# A nanobody against a bacterial HMA domain

The target is a bacterial HMA domain-containing protein: MMVKKTFVISDMHCANCVMRLEGLEDDLPGIRYIQGSYHRQTLEVEFDETQLSEEQLRAAIARLGYTAQT

The starting binder is a 123-residue nanobody: QVQLVESGGGLVQAGGSLRLSCAASGSNISTALMGWYRQAPGKERELVAAISRSGRTYYADSVKGRFTISRDNAKNTVYLQMNSLKPEDTAVYYCNFMDIRVPRSDAEKNQYWGKGTPVTVSS

This is the structural model for those sequences.
Amino acid sequence: MMVKKTFVISDMHCANCVMRLEGLEDDLPGIRYIQGSYHRQTLEVEFDETQLSEEQLRAAIARLGYTAQT
Amino acid sequence: QVQLVESGGGLVQAGGSLRLSCAASGSNISTALMGWYRQAPGKERELVAAISRSGRTYYADSVKGRFTISRDNAKNTVYLQMNSLKPEDTAVYYCNFMDIRVPRSDAEKNQYWGKGTPVTVSS
Repeated sequence: MMVKKTFVISDMHCANCVMRLEGLEDDLPGIRYIQGSYHRQTLEVEFDETQLSEEQLRAAIARLGYTAQT
Repeated sequence: QVQLVESGGGLVQAGGSLRLSCAASGSNISTALMGWYRQAPGKERELVAAISRSGRTYYADSVKGRFTISRDNAKNTVYLQMNSLKPEDTAVYYCNFMDIRVPRSDAEKNQYWGKGTPVTVSS
């Protein structure tokens, strides 16, 4: 089942930040769509809940050095 | 330890084309987000184009429709096809290897740069 979530990441400040975070689609299973905006400081992710949990996605964001607000 | 060697730069008239190459050694580019940046005298280095491990591309607005980034993992090489060149494209072009699996806290451990290849576009 595909779920769409928008994460607020207030420490995403530049294009390089966006490219790093969007790169999660290459490391995590089940991501159909991922798009960041450092102007809005949001990361929009559409993912398959049977392959990837929101908790795993938040952990992956944190591992890269970013903080997604709850 | 990743080493990047750019080639293909030079002098070209406006409206012309160049193809830049960046040959990598010491690591496989298949693990990296690869990019081209440029720096003109007196200006900051700016992103020109990037390509993800899966082939997603990013372009600066000033080059969209004119430049195309591509990767050849078998040759461990990334390319920048530059068409419809303008004098404002004059800069030194740098290849970048970014290991996005390494946390952003230390750019020296998560990024590698080439020496650059100069491009001059005459009017």

The site centers on a helical stretch of the target, from A15, N16, M19 and R20 to the acidic E22, E25, D26 and D27. Nearby lie I34 on a strand, D11 in a loop, and the segment from R63 to Y66. Numbering is sequential along each chain, with no antibody scheme.

Every structure and outcome here comes from a computer prediction, and none from an experiment. Each mutant is made from, and compared with, the best design so far, called the reference. Changes always name binder residues.

## CDR2 and CDR3

What does R56Y do? In CDR2, R56 forms salt bridges with target E22 and E25 and a hydrogen bond to the I34 backbone. The mutant is a far poorer predicted binder and has no reliable pose. Tyrosine probably cannot replace a positive charge beside two glutamates.

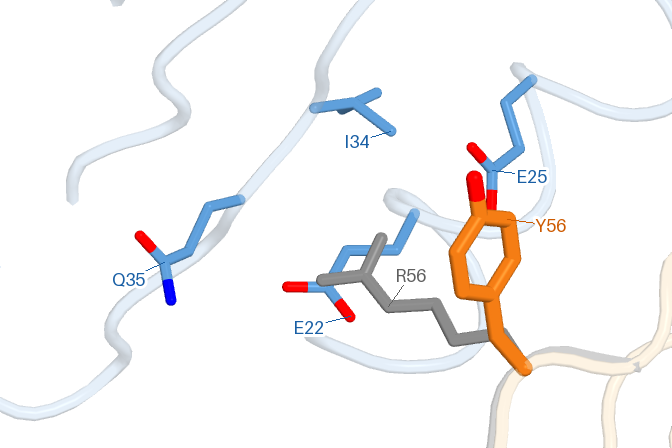
R56Y laid onto the reference pose near E22, E25 and I34, with the old side chain gray, the new one orange and target residues blue. The close-ups each come from a single predicted structure, whose polar contacts are dashed; only those that persist from model to model count as bonds in the text.

How do Y58V and R104K fare together? Y58 rests on target M19 and E22, hydrogen bonding to the latter. In CDR3, R104 pairs with target D11, lies against R20, G65 and Y66, and bonds to the L64 and G65 backbone. This mutant is far inferior by the score. No dependable pose emerges, and either change could be responsible.

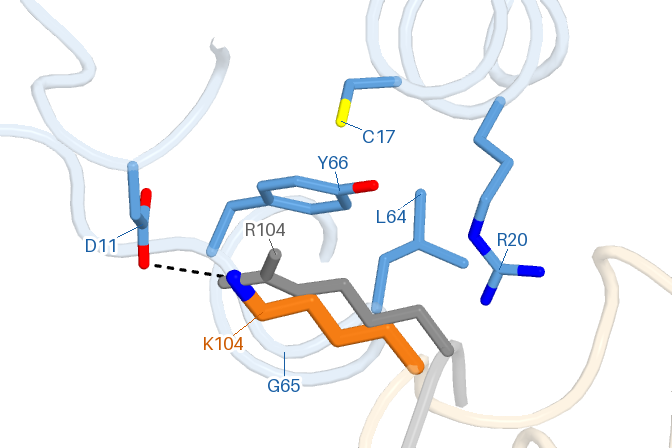
R104K beside target D11, R20 and L64 to Y66.

What about D99S with I100F? In CDR3, D99 only grazes target R20, while I100 sits against R20 and G23. The result is a much poorer predicted binder, again without a trustworthy pose. Phenylalanine may crowd the helix, or the loop may need its aspartate.

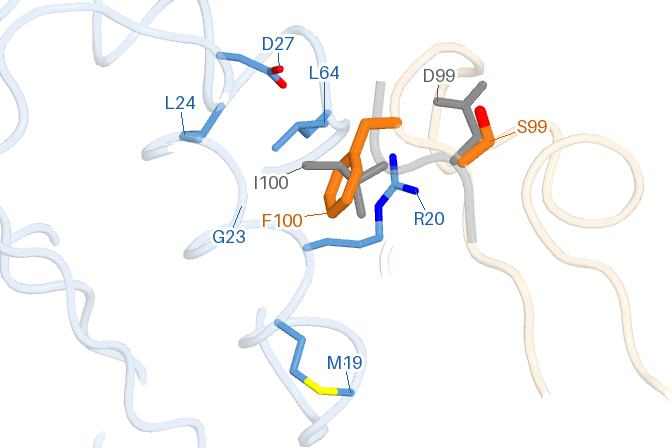
I100F and D99S near target R20, G23 and D27.

And A50M with R104V? A50, in CDR2, touches target M19, and R104 reaches D11 and L64 to Y66. By the score, the pair is far inferior. M50 extends to target A15 and N16, but V104 keeps only R20 packing and the backbone bond to L64. Losing the D11 salt bridge plausibly contributes, though neither change is isolated.

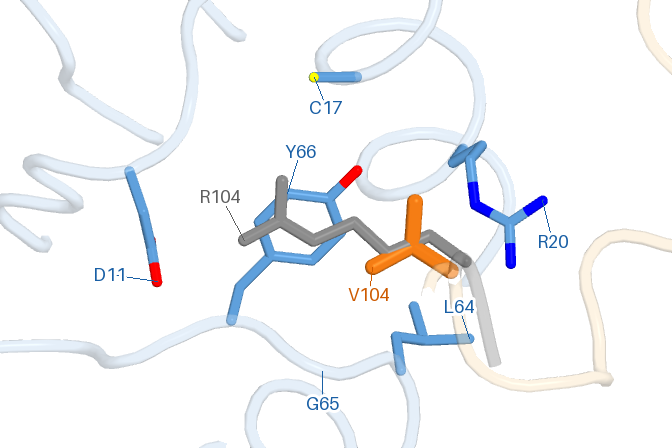
R104V among target D11, R20, L64 and Y66.

## Around target R20

What happens when I100P replaces the isoleucine lying on target R20 and G23? The mutant is a better predicted binder and becomes the reference. P100 merely brushes R20 and L64, so contacts do not explain the gain. Proline may hold CDR3 in a suitable shape.

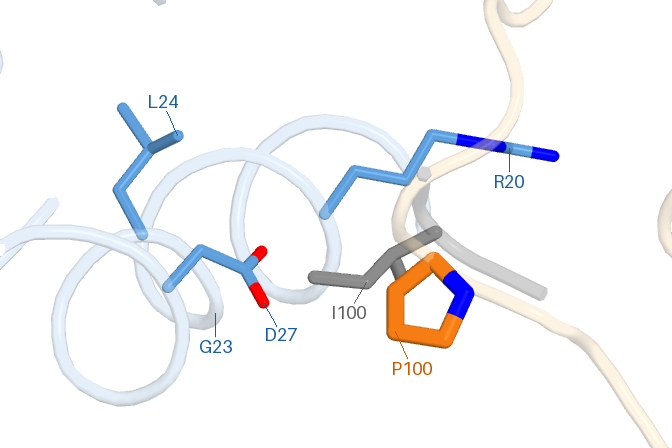
I100P near target R20, G23 and L24.

Does N110Q matter? N110 bonds to target R20 in the starting design but has no steady contact in the reference. The mutant is about equal by the score, and the change is not kept. Q110 finds no lasting partner either, which probably explains the tolerance.

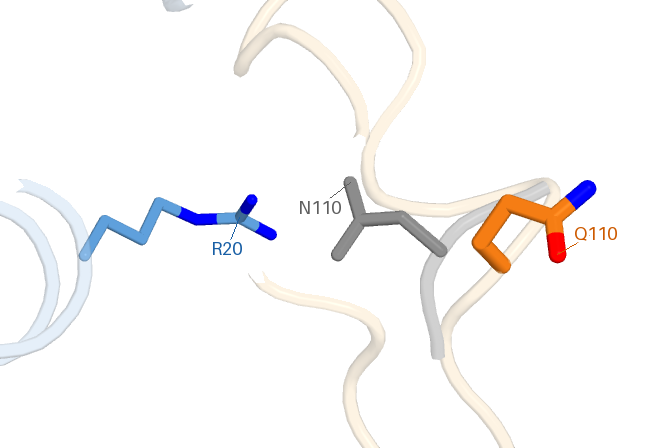
N110Q with target R20.

## The acidic patch

How does R53W combine with D99E? In CDR2, R53 forms salt bridges with target D26 and D27 and bonds to the G23 backbone, while D99 skims R20. Together they give a far poorer predicted binder. W53 lies on G23 and D26 and hydrogen bonds to D26, and E99 still hardly meets R20. The lost positive charge is a likely, though unseparated, cause.

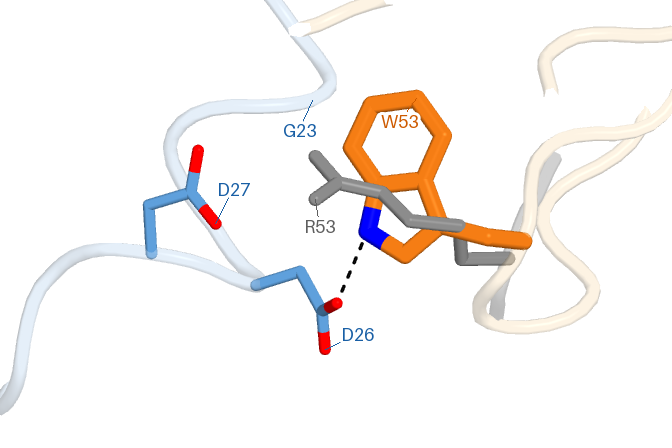
R53W beside target G23, D26 and D27.

What of R53H with Y58V? These replace the arginine facing target D26 and D27 and the tyrosine contacting M19 and E22. The mutant is greatly inferior by the score and cannot be placed with confidence. Histidine is short and mostly uncharged, and valine lacks the ring, so both may contribute.

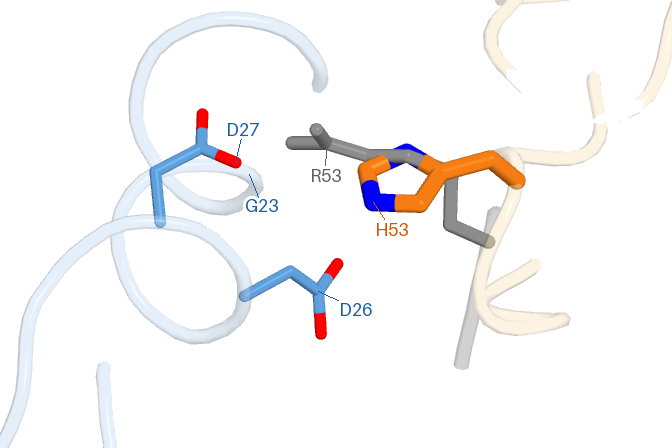
R53H near target G23, D26 and D27.

What follows from S54D, where the CDR2 serine now only grazes target E25 and D26? A much poorer predicted binder results. D54 puts negative charge close to both acids, and repulsion probably unsettles the loop: R53 stops packing on D26, and Y58 loses its bond to E22.

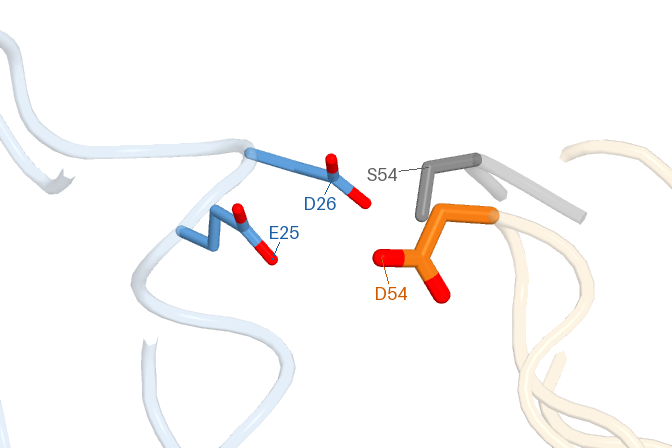
S54D facing target E25 and D26.

## Target D11 and M19

How does R104G fare, at the arginine that pairs with target D11 and lies along G65 and Y66? It is inferior by the score. Only the backbone bond to L64 survives, suggesting that the side chain's charge and reach both help.

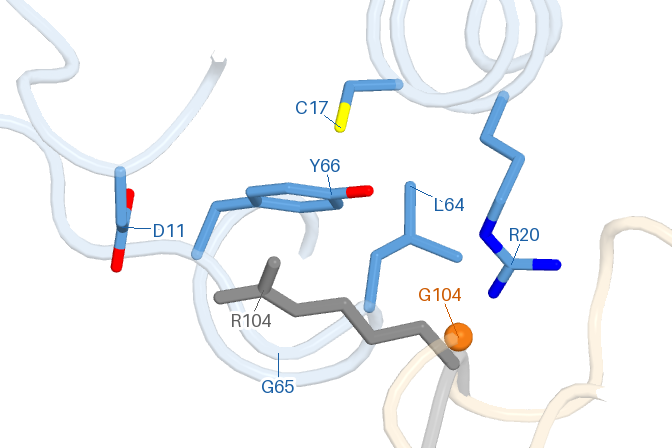
R104G near target D11 and L64 to Y66.

What does L33G do to the CDR1 leucine resting on target M19? It yields a far poorer predicted binder. G33 scarcely reaches M19, binder L47 also loses that contact, and R56 loses its salt bridge to target E25. A few contacts appear elsewhere, but they evidently do not replace the leucine's hydrophobic packing.

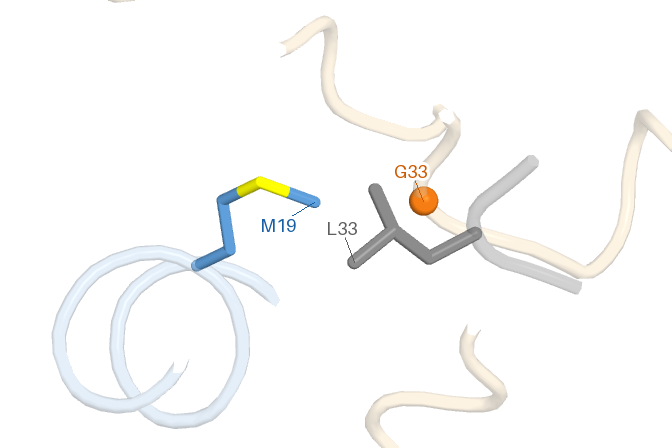
L33G beside target M19.

## From target A15 to D26

What about A50L with S54R? A50 touches only target M19, and S54 lies just within reach of E25 and D26. This mutant is superior by the score and becomes the reference. L50 covers A15, N16 and M19, while R54 forms salt bridges with E25 and D26 and bonds to the E25 backbone. Binder Y58 trades M19 and E22 for A15. Fuller packing and opposite charge both look helpful, though this pair cannot divide the credit.

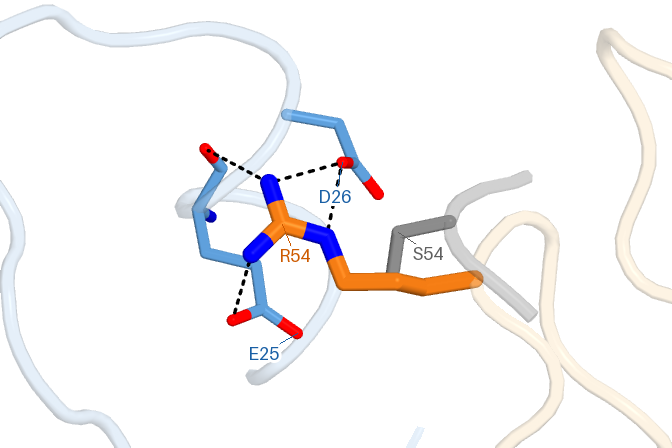
S54R facing target E25 and D26.

How do Y58W and M98Q fare? Y58 now rests on target A15, and M98, in CDR3, on N16 and R20. The pair makes a better predicted binder, and both changes carry forward. W58 stays on A15, Q98 has only slight contact, and binder D99 gains a backbone hydrogen bond to R20. That bond may help, but the contacts do not show which change matters.

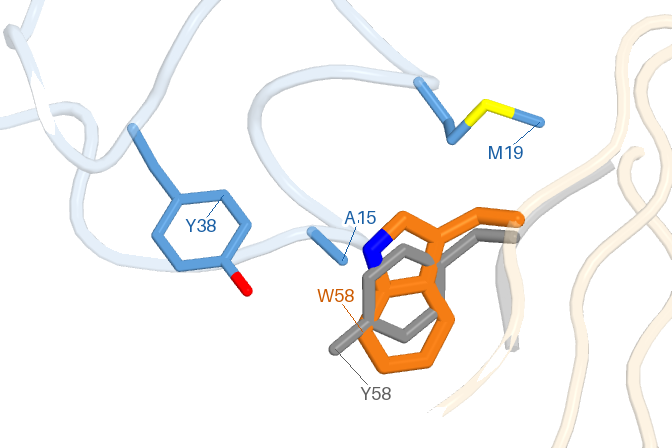
Y58W near target A15, M19 and Y38.

And L50M with D99G? L50 spans target A15, N16 and M19, and D99 makes the backbone bond to R20. The mutant is far inferior by the score. M50 loses A15, and G99 loses the bond. Thinner packing, a floppier CDR3 or both could be the cause.

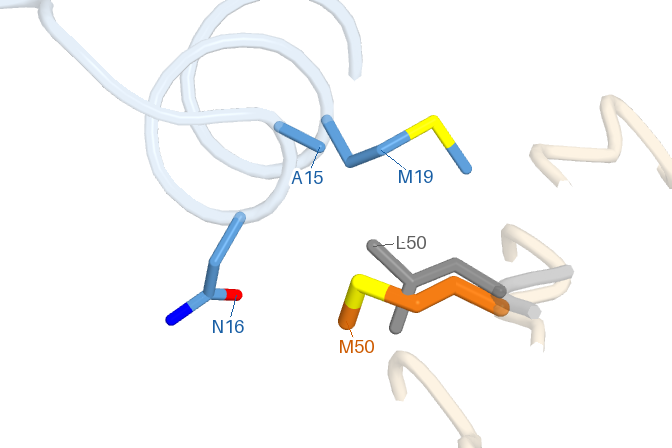
L50M against target A15, N16 and M19.

## Position 104 and its partners

What does R104K do alone? R104 pairs with target D11, lies on G65 and Y66, and bonds to the backbones of D11, L64 and G65. The mutant is a comparable predicted binder, so the reference stays. K104 keeps the salt bridge, the packing and the L64 bond, which seem to suffice. This casts suspicion on Y58V in the earlier pairing, although the background differed.

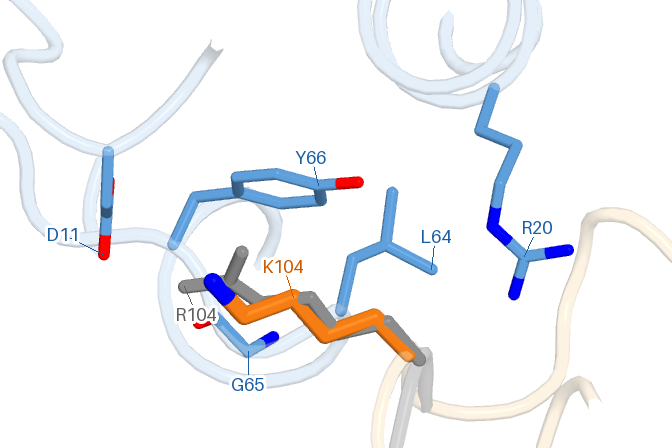
R104K near target D11, G65 and Y66.

What if L50A accompanies R104K? L50 covers target A15, N16 and M19, and R104 holds D11 and L64 to Y66. This combination is a poorer predicted binder. A50 reaches only M19, while K104 behaves as before. Since R104K alone is neutral, the loss points to the leucine's wider packing.

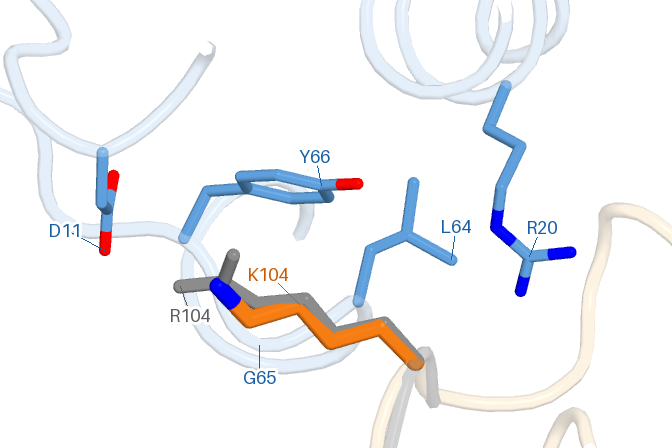
R104K with target D11, L64, G65 and Y66.

## What this target wants

The best design carries A50L, S54R, Y58W, M98Q and I100P. It is a far better predicted binder than the start, with a confidently modelled interface.

Its sequence is: QVQLVESGGGLVQAGGSLRLSCAASGSNISTALMGWYRQAPGKERELVALISRRGRTWYADSVKGRFTISRDNAKNTVYLQMNSLKPEDTAVYYCNFQDPRVPRSDAEKNQYWGKGTPVTVSS

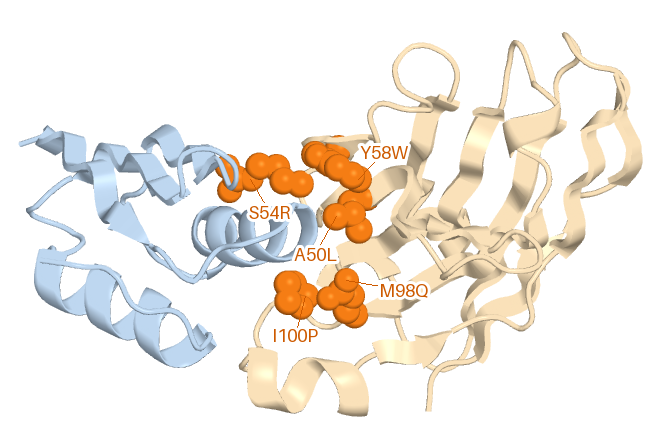
The final complex, with the target pale blue, the binder pale orange and the changed side chains as orange spheres.

The predictions favor positive charge facing the target's E22, E25, D26 and D27, supplied by binder R53, R54 and R56. They also favor hydrophobic cover over target A15, N16 and M19, from binder L33, L50 and W58. In CDR3, they favor proline at 100 and a long, positive side chain at 104, either arginine or lysine, reaching target D11. Binder D99 and V102 hold target R20 through backbone bonds, and R101 rests on D27.

The predictions disfavor aspartate at 54, tyrosine at 56, glycine at 33 or 104, and alanine in place of L50. Replacing R53 or D99, valine at 58 and methionine at 50 also look risky, though each appears only alongside another change.